Mutating a minibinder against a cyanobacterial protein

The target is a putative restriction endonuclease domain-containing protein from Cyanophyceae, or possibly one domain of it.

Target sequence: MTAFTITLDPIGTLTDEAFYQLCRANPDVKFERSSQGELIIMSPTGSESGRRNADITIDLGIWNRQTQLGYTFDSSTCFKLPNGAERSPEAAWVERSRWQALSITERQNFPPIAPDFVIEL

Starting binder sequence: DREEKAEEAAEEFLSENSDYEINLTPAELVAMFALAAKLLRQGARVYFVGEPKDSDDEDDYVYVEVKIR

Predicted structure:
């Protein structure tokens, strides 16, 4: 996977709202935002990496269905981390009570929570 | 067996990271370590969120990487 970091200094910093609107306007592009406000553009995953990502997400999901301890998220979910970054790990898991403490709006947008378990390739 | 090794790894992880509060019970963490061991063998990197036990800020966190020796 290849990522490109874009400095926005000439036009100002990228706010949370602007980042969200950018993602909505470009649903086929995967974006992240660093804690410094930099825009990160993720290139598409190759087929072997995509197959491995799917397997990892499936394994996490099966584990979670057997234990009933929380909720599983794939690489399409962007989390708003406490340090200001907005990141999309390959797979993530959030404990049930922490997820259920979020408001309905927070659950439907970029959830402002650090996942309890994170998987990267 | 793999499950026994995962239980031992989870216990070692908690001992080595005793400065942090992991947001799962010890039993829940052990259950997740069987999954974690499988993922590590497949070349993935896995992390748990931890909160420093002596932090003044309850919203402090760090990701603690799991390694199996």
């Amino acid at each position: 996977m290849t990522a490109f970091t874009i400095t926005l200094d000439p036009i100002g910093t990228l706010t949370d709202e602007a980042f969200y609107q950018l993602c909505r306007a470009n649903p086929d592009v995967k974006f992240e935002r660093s804690s410094q406000g930099e825009l990160i553009i993720m290139s598409p995953t190759g087929s072997e990496s995509g197959r491995r990502n799917a397997d990892i997400t499936i394994d996490l999901g099966i584990w979670n269905r057997q234990t009933q301890l929380g909720y599983t998220f794939d690489s399409s979910t962007c989390f708003k981390l406490p340090n200001g970054a907005e990141r999309s790990p390959e797979a993530a898991w959030v404990e049930r009570s922490r997820w259920q403490a979020l408001s309905i709006t927070e659950r439907q947008n970029f959830p402002p929570i650090a996942p309890d378990f994170v998987i990267e390739l | 067996d793999r499950e026994e090794k995962a239980e031992e790894a989870a216990e070692e992880f908690l001992s080595e990271n005793s400065d942090y509060e992991i947001n799962l019970t010890p039993a829940e963490l052990v259950a997740m370590f069987a999954l974690a061991a499988k993922l590590l063998r497949q070349g993935a990197r896995v992390y748990f969120v931890g909160e420093p036990k002596d932090s003044d800020d309850e919203d402090d966190y760090v990701y603690v990487e799991v390694k199996i020796r």

All structures and binding outcomes here are computed predictions, and none has been checked by experiment.

1. The binder mutations F48->Y + Y63->F, in strands 2 and 3, ranked worse than the start. F48 had rested against target F117, whereas the tyrosine only grazed target D116. Binder Y63 had hydrogen-bonded to the backbone of target P115. Phenylalanine, lacking the hydroxyl, lost that bond, although it touched target L81 and V118. Either change could account for the result.

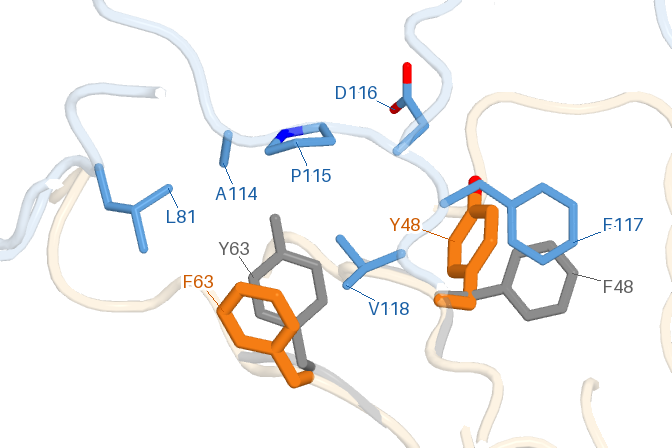
Binder Y63->F and F48->Y near target L81, P115, D116, F117 and V118, with old side chains gray, new ones orange and target residues blue. Here and below, any dashes link polar atoms that lie close in one sampled model; the text follows the consensus of the predictions, so the two can differ.

2. With A31->L + A44->S + Y63->V, computed binding went down. In the binder, L31 in helix 2 added packing against target W63, and loop residue 44 remained only loosely in touch with the target. The short V63 gave up the tyrosine's hydrogen bond and its contacts with target P115 and V118, which is the most plausible cost among these mutations.

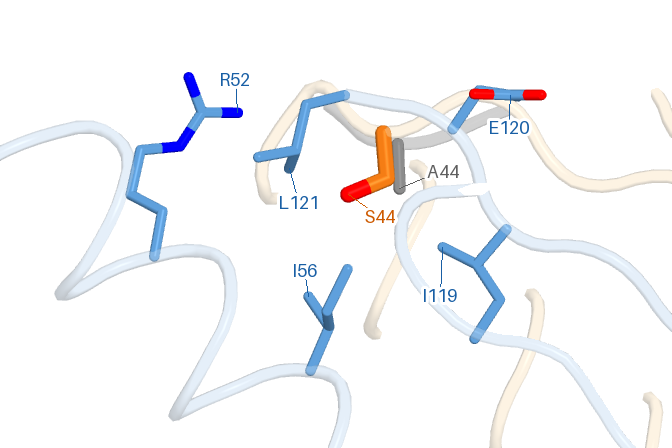
Binder A44->S beside target R52, I56, I119, E120 and L121.

3. M32->G + L39->A + A44->M was disfavored by the calculation. On binder helix 2, M32 had lain against target W63, W93 and F117, and glycine kept almost none of this. Binder A39 still reached target I119, but no longer I56 or F117. The new loop methionine met target I56, I119 and L121, apparently too little to repay the hydrophobic surface removed from the helix.

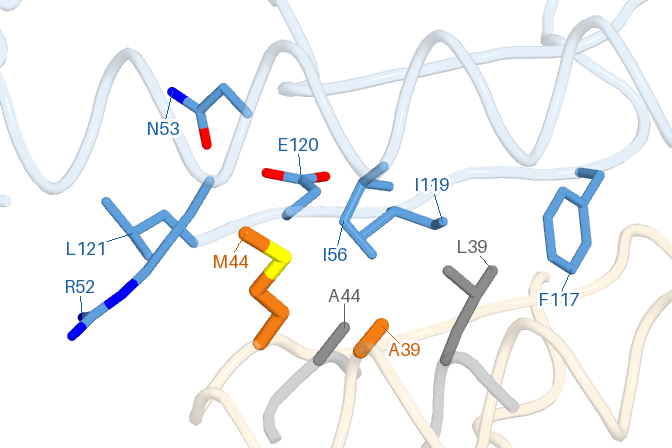
Binder A44->M and L39->A with target residues including I56, F117, I119 and L121.

4. The single loop mutation L24->I produced a predicted loss. Leucine had sat against target W93, which isoleucine merely brushed, and binder L39 also lost its contact with target F117. The two side chains have the same size but branch at different carbons, so shape probably matters here as well as hydrophobicity.

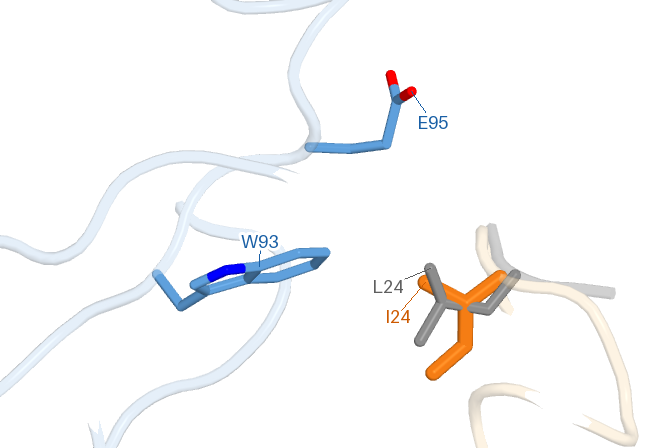
Binder L24->I next to target W93 and E95.

5. L39->A + R45->Q + F48->H ranked far worse than the start, which was still the running best. Binder L39 and F48 had both contacted target F117, while R45 in strand 2 had paired its backbone with target E120. The variant could not be placed reliably on the target, so its contacts are unknown. Weakening two hydrophobic contacts around the same target ring may have contributed.

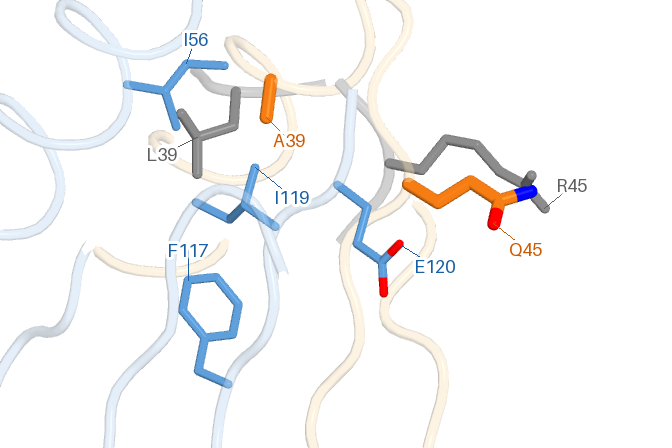
Binder L39->A and R45->Q with target I56, F117, I119 and E120.

6. K38->R + Y47->F + D59->N brought a predicted gain and became the running best. On helix 2, R38 preserved the salt bridge to target D59. On strand 2, F47 kept the backbone hydrogen bond to target V118 and the packing against V118 and E120. The binder's own residue 59, in a loop, went from skimming target P82 to resting against it. A neutral amide may sit more easily beside proline than a carboxylate does, but no mutation can be credited separately.

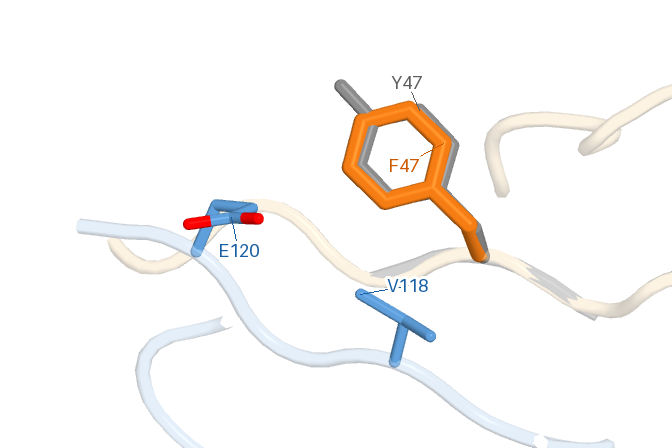
Binder Y47->F alongside target V118 and E120.

7. V49->Y + N59->L + Y63->V ranked worse than the new running best. Binder V49 in strand 2 had formed a backbone hydrogen bond with target D116; tyrosine lost it and touched target A114 instead. Binder L59 let go of target P82, and V63 again found no stable partner. The bulky tyrosine may have disturbed the strand pairing just as the other mutations removed nearby support.

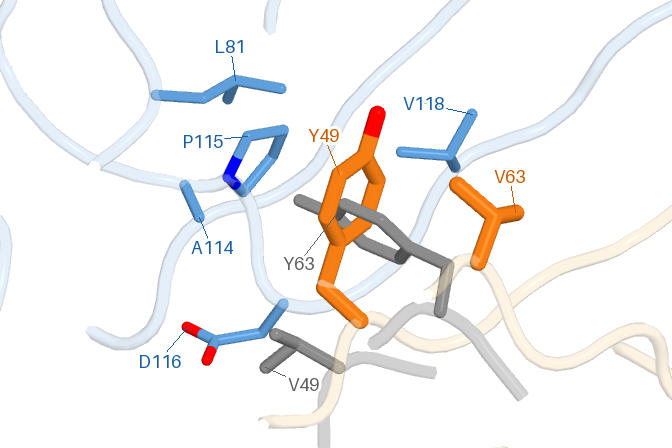
Binder V49->Y and Y63->V near target L81, A114, P115, D116 and V118.

8. For E28->M + A31->N + Y61->R, the result was a predicted loss. On helix 2, M28 kept the contact with target L69 and removed a negative charge near target E95, but N31 lost the backbone hydrogen bond to target W63. Binder loop residue Y61 had covered target L81, P82 and N83 and hydrogen-bonded to N83. Arginine abandoned these contacts and lay near target R98, where repulsion probably added to the cost.

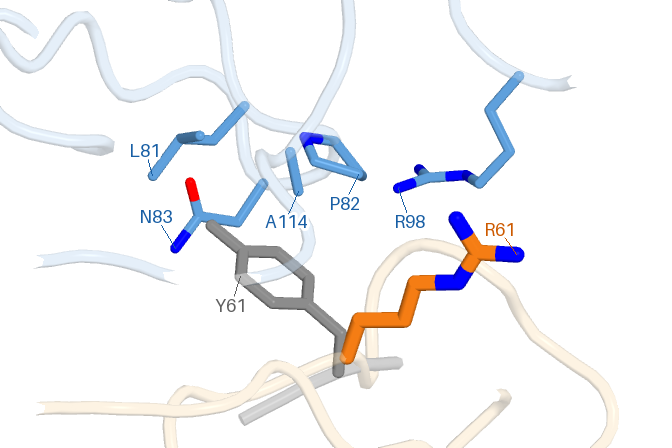
Binder Y61->R with target L81, P82, N83, R98 and A114.

9. R45->T + F47->W + N59->I sent computed binding sharply down. In the running best, binder R45 and F47 paired strand 2 with the backbone of target E120 and V118, and N59 touched target P82. No trustworthy bound arrangement emerged for the variant, so contacts cannot explain the drop.

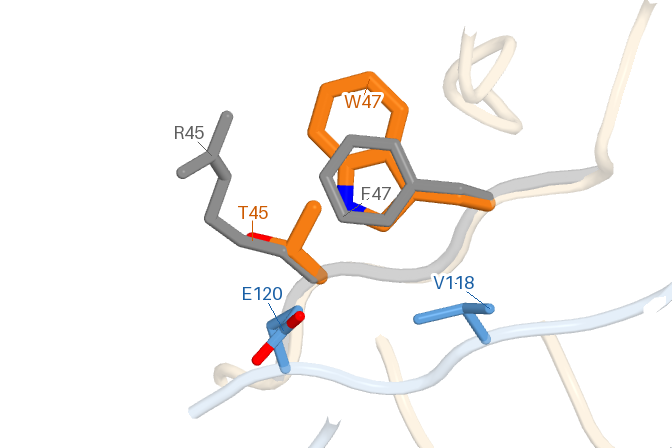
Binder F47->W and R45->T with target V118 and E120.

10. Y61->F was favored by the calculation and carried forward. The loop's phenylalanine retained the packing against target L81, P82 and N83, while the hydrogen bond to N83 disappeared. The contacts alone do not explain the gain. One possibility is that the ring did the useful work, and the hydroxyl's bond did not repay the cost of taking it out of water.

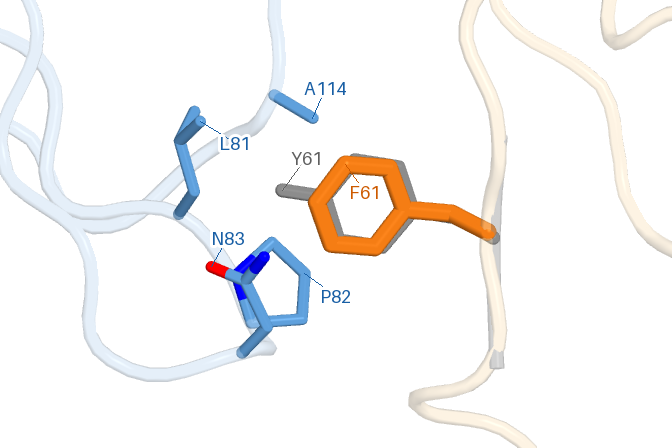
Binder Y61->F beside target L81, P82, N83 and A114.

11. The loop mutations N23->H + L24->G + F61->M lowered computed binding. Binder H23 lost the hydrogen bond to target D116, and G24 had no side chain to lay against target W93 and D116. Binder M61 held on to target P82 but not L81 or N83. Each site thus lost something, and their shares of the outcome cannot be separated.

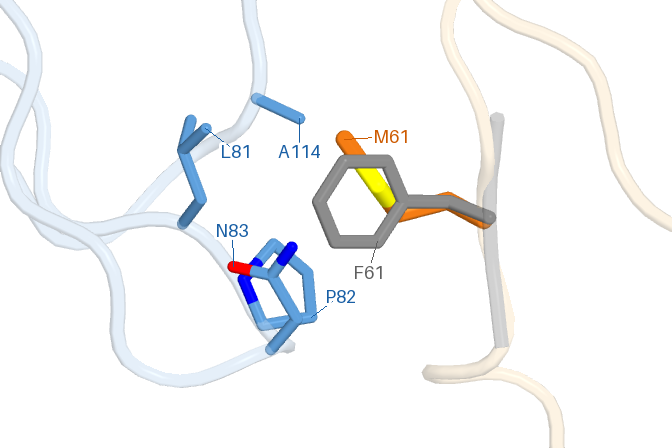
Binder F61->M beside target L81, P82, N83 and A114.

12. F47->W alone left the ranking essentially unchanged, and the running best kept phenylalanine. Tryptophan made the same backbone bond to target V118 and the same contacts with V118 and E120, so this strand position seems to have room for a larger ring. That suggests the large loss in variant 9 came from R45->T, N59->I or the combination of mutations.

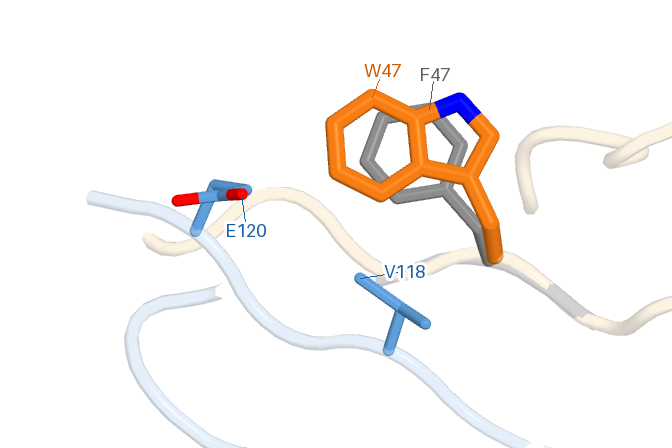
Binder F47->W alongside target V118 and E120.

13. With Q42->K + V46->A, computed binding went up, and both mutations were kept. On helix 2, Q42 had hydrogen-bonded to target D59. Lysine formed salt bridges with target D55 and D59, along with a backbone hydrogen bond to target R52. On strand 2, A46 retained target F117 but no longer reached I119. A positive charge facing two aspartates a helical turn apart is a likely benefit, though neither mutation was tested alone.

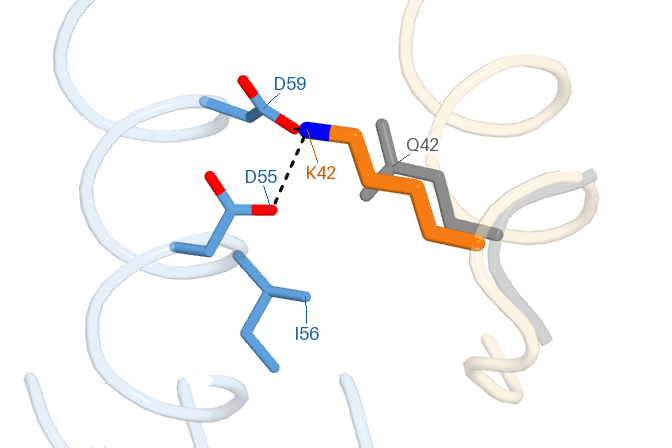
Binder Q42->K with target D55, I56 and D59.

14. M32->N + D60->E ranked worse than the running best. Binder N32 still touched target W63 but lost W93 and F117, while binder loop residue 60 made no lasting contact before or after. As in variant 3, the likely cause was removing methionine, whose long, flexible, nonpolar side chain can fit among aromatic rings.

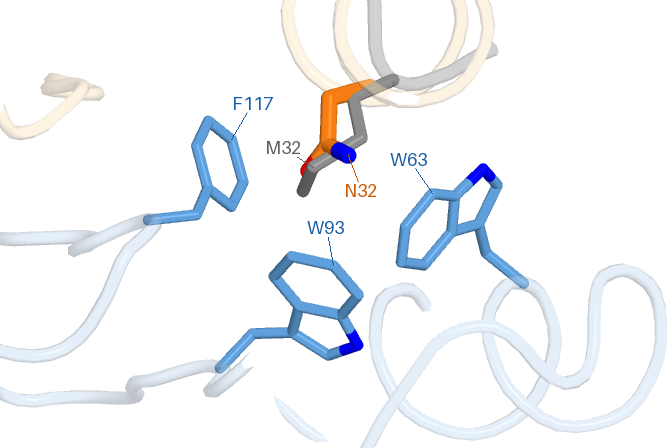
Binder M32->N with target W63, W93 and F117.

15. F61->R on its own gave a predicted loss. The binder loop no longer lay against target L81, P82 and N83, and arginine again sat close to target R98. This isolated what variant 8 had suggested: arginine is disfavored here, probably through both lost packing and like-charge repulsion.

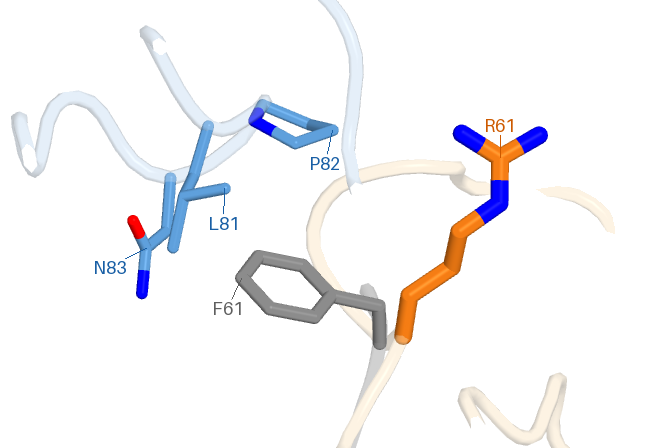
Binder F61->R near target L81, P82 and N83.

16. N23->D + A31->E + M32->N was strongly disfavored by the calculation. In the binder loop, D23 replaced a hydrogen bond to target D116 with a nearby like charge. On helix 2, N32 again lost target W93 and F117, while E31 gained contacts with target W63, T67 and L69. The drop was larger than in variant 14, perhaps because of the repulsion or the cost of partly burying the glutamate.

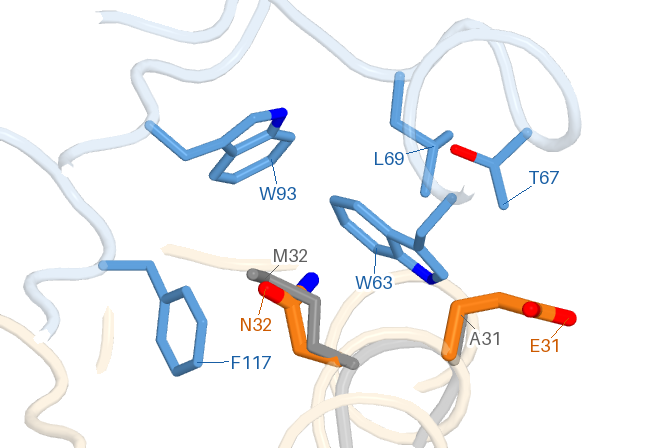
Binder M32->N and A31->E with target W63, T67, L69, W93 and F117.

The best design overall was variant 13, which carried K38->R + Q42->K + V46->A + Y47->F + D59->N + Y61->F. It ranked far better than the start, and its interface was predicted with confidence.

Final binder sequence: DREEKAEEAAEEFLSENSDYEINLTPAELVAMFALAARLLRKGARAFFVGEPKDSDDENDFVYVEVKIR

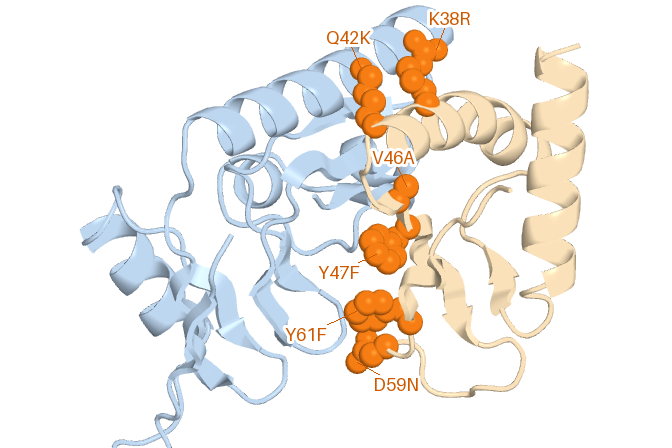
The whole final complex, with the target pale blue, the binder pale orange and side chains that differ from the start as orange spheres.

The predictions favor a binder that pairs a strand with target D116 to E120, using the backbone of binder positions 45, 47 and 49. Position 47 accepted phenylalanine and tryptophan about equally. Beside this strand, they favor hydrophobic side chains over target I56, L60, W63, W93, F117 and I119, supplied by binder L24, M32, L35, L39 and F48. Leucine was preferred to isoleucine at 24, and alanine was sufficient at 46 in the company of K42.

Around that core, the calculation prefers phenylalanine at binder position 61, against target L81, P82 and N83. The best design also matched the target's polar groups, with binder Y63 bonded to the backbone of target P115, binder N23 to target D116, and binder K42 to target D55 and D59. The predictions argue against placing a positive charge near target R98. On the less direct evidence of combined mutations, they also argue against a negative charge near target D116, smaller or more polar side chains at binder positions 32, 39 and 48, a bulky residue at 49, and giving up the tyrosine at 63.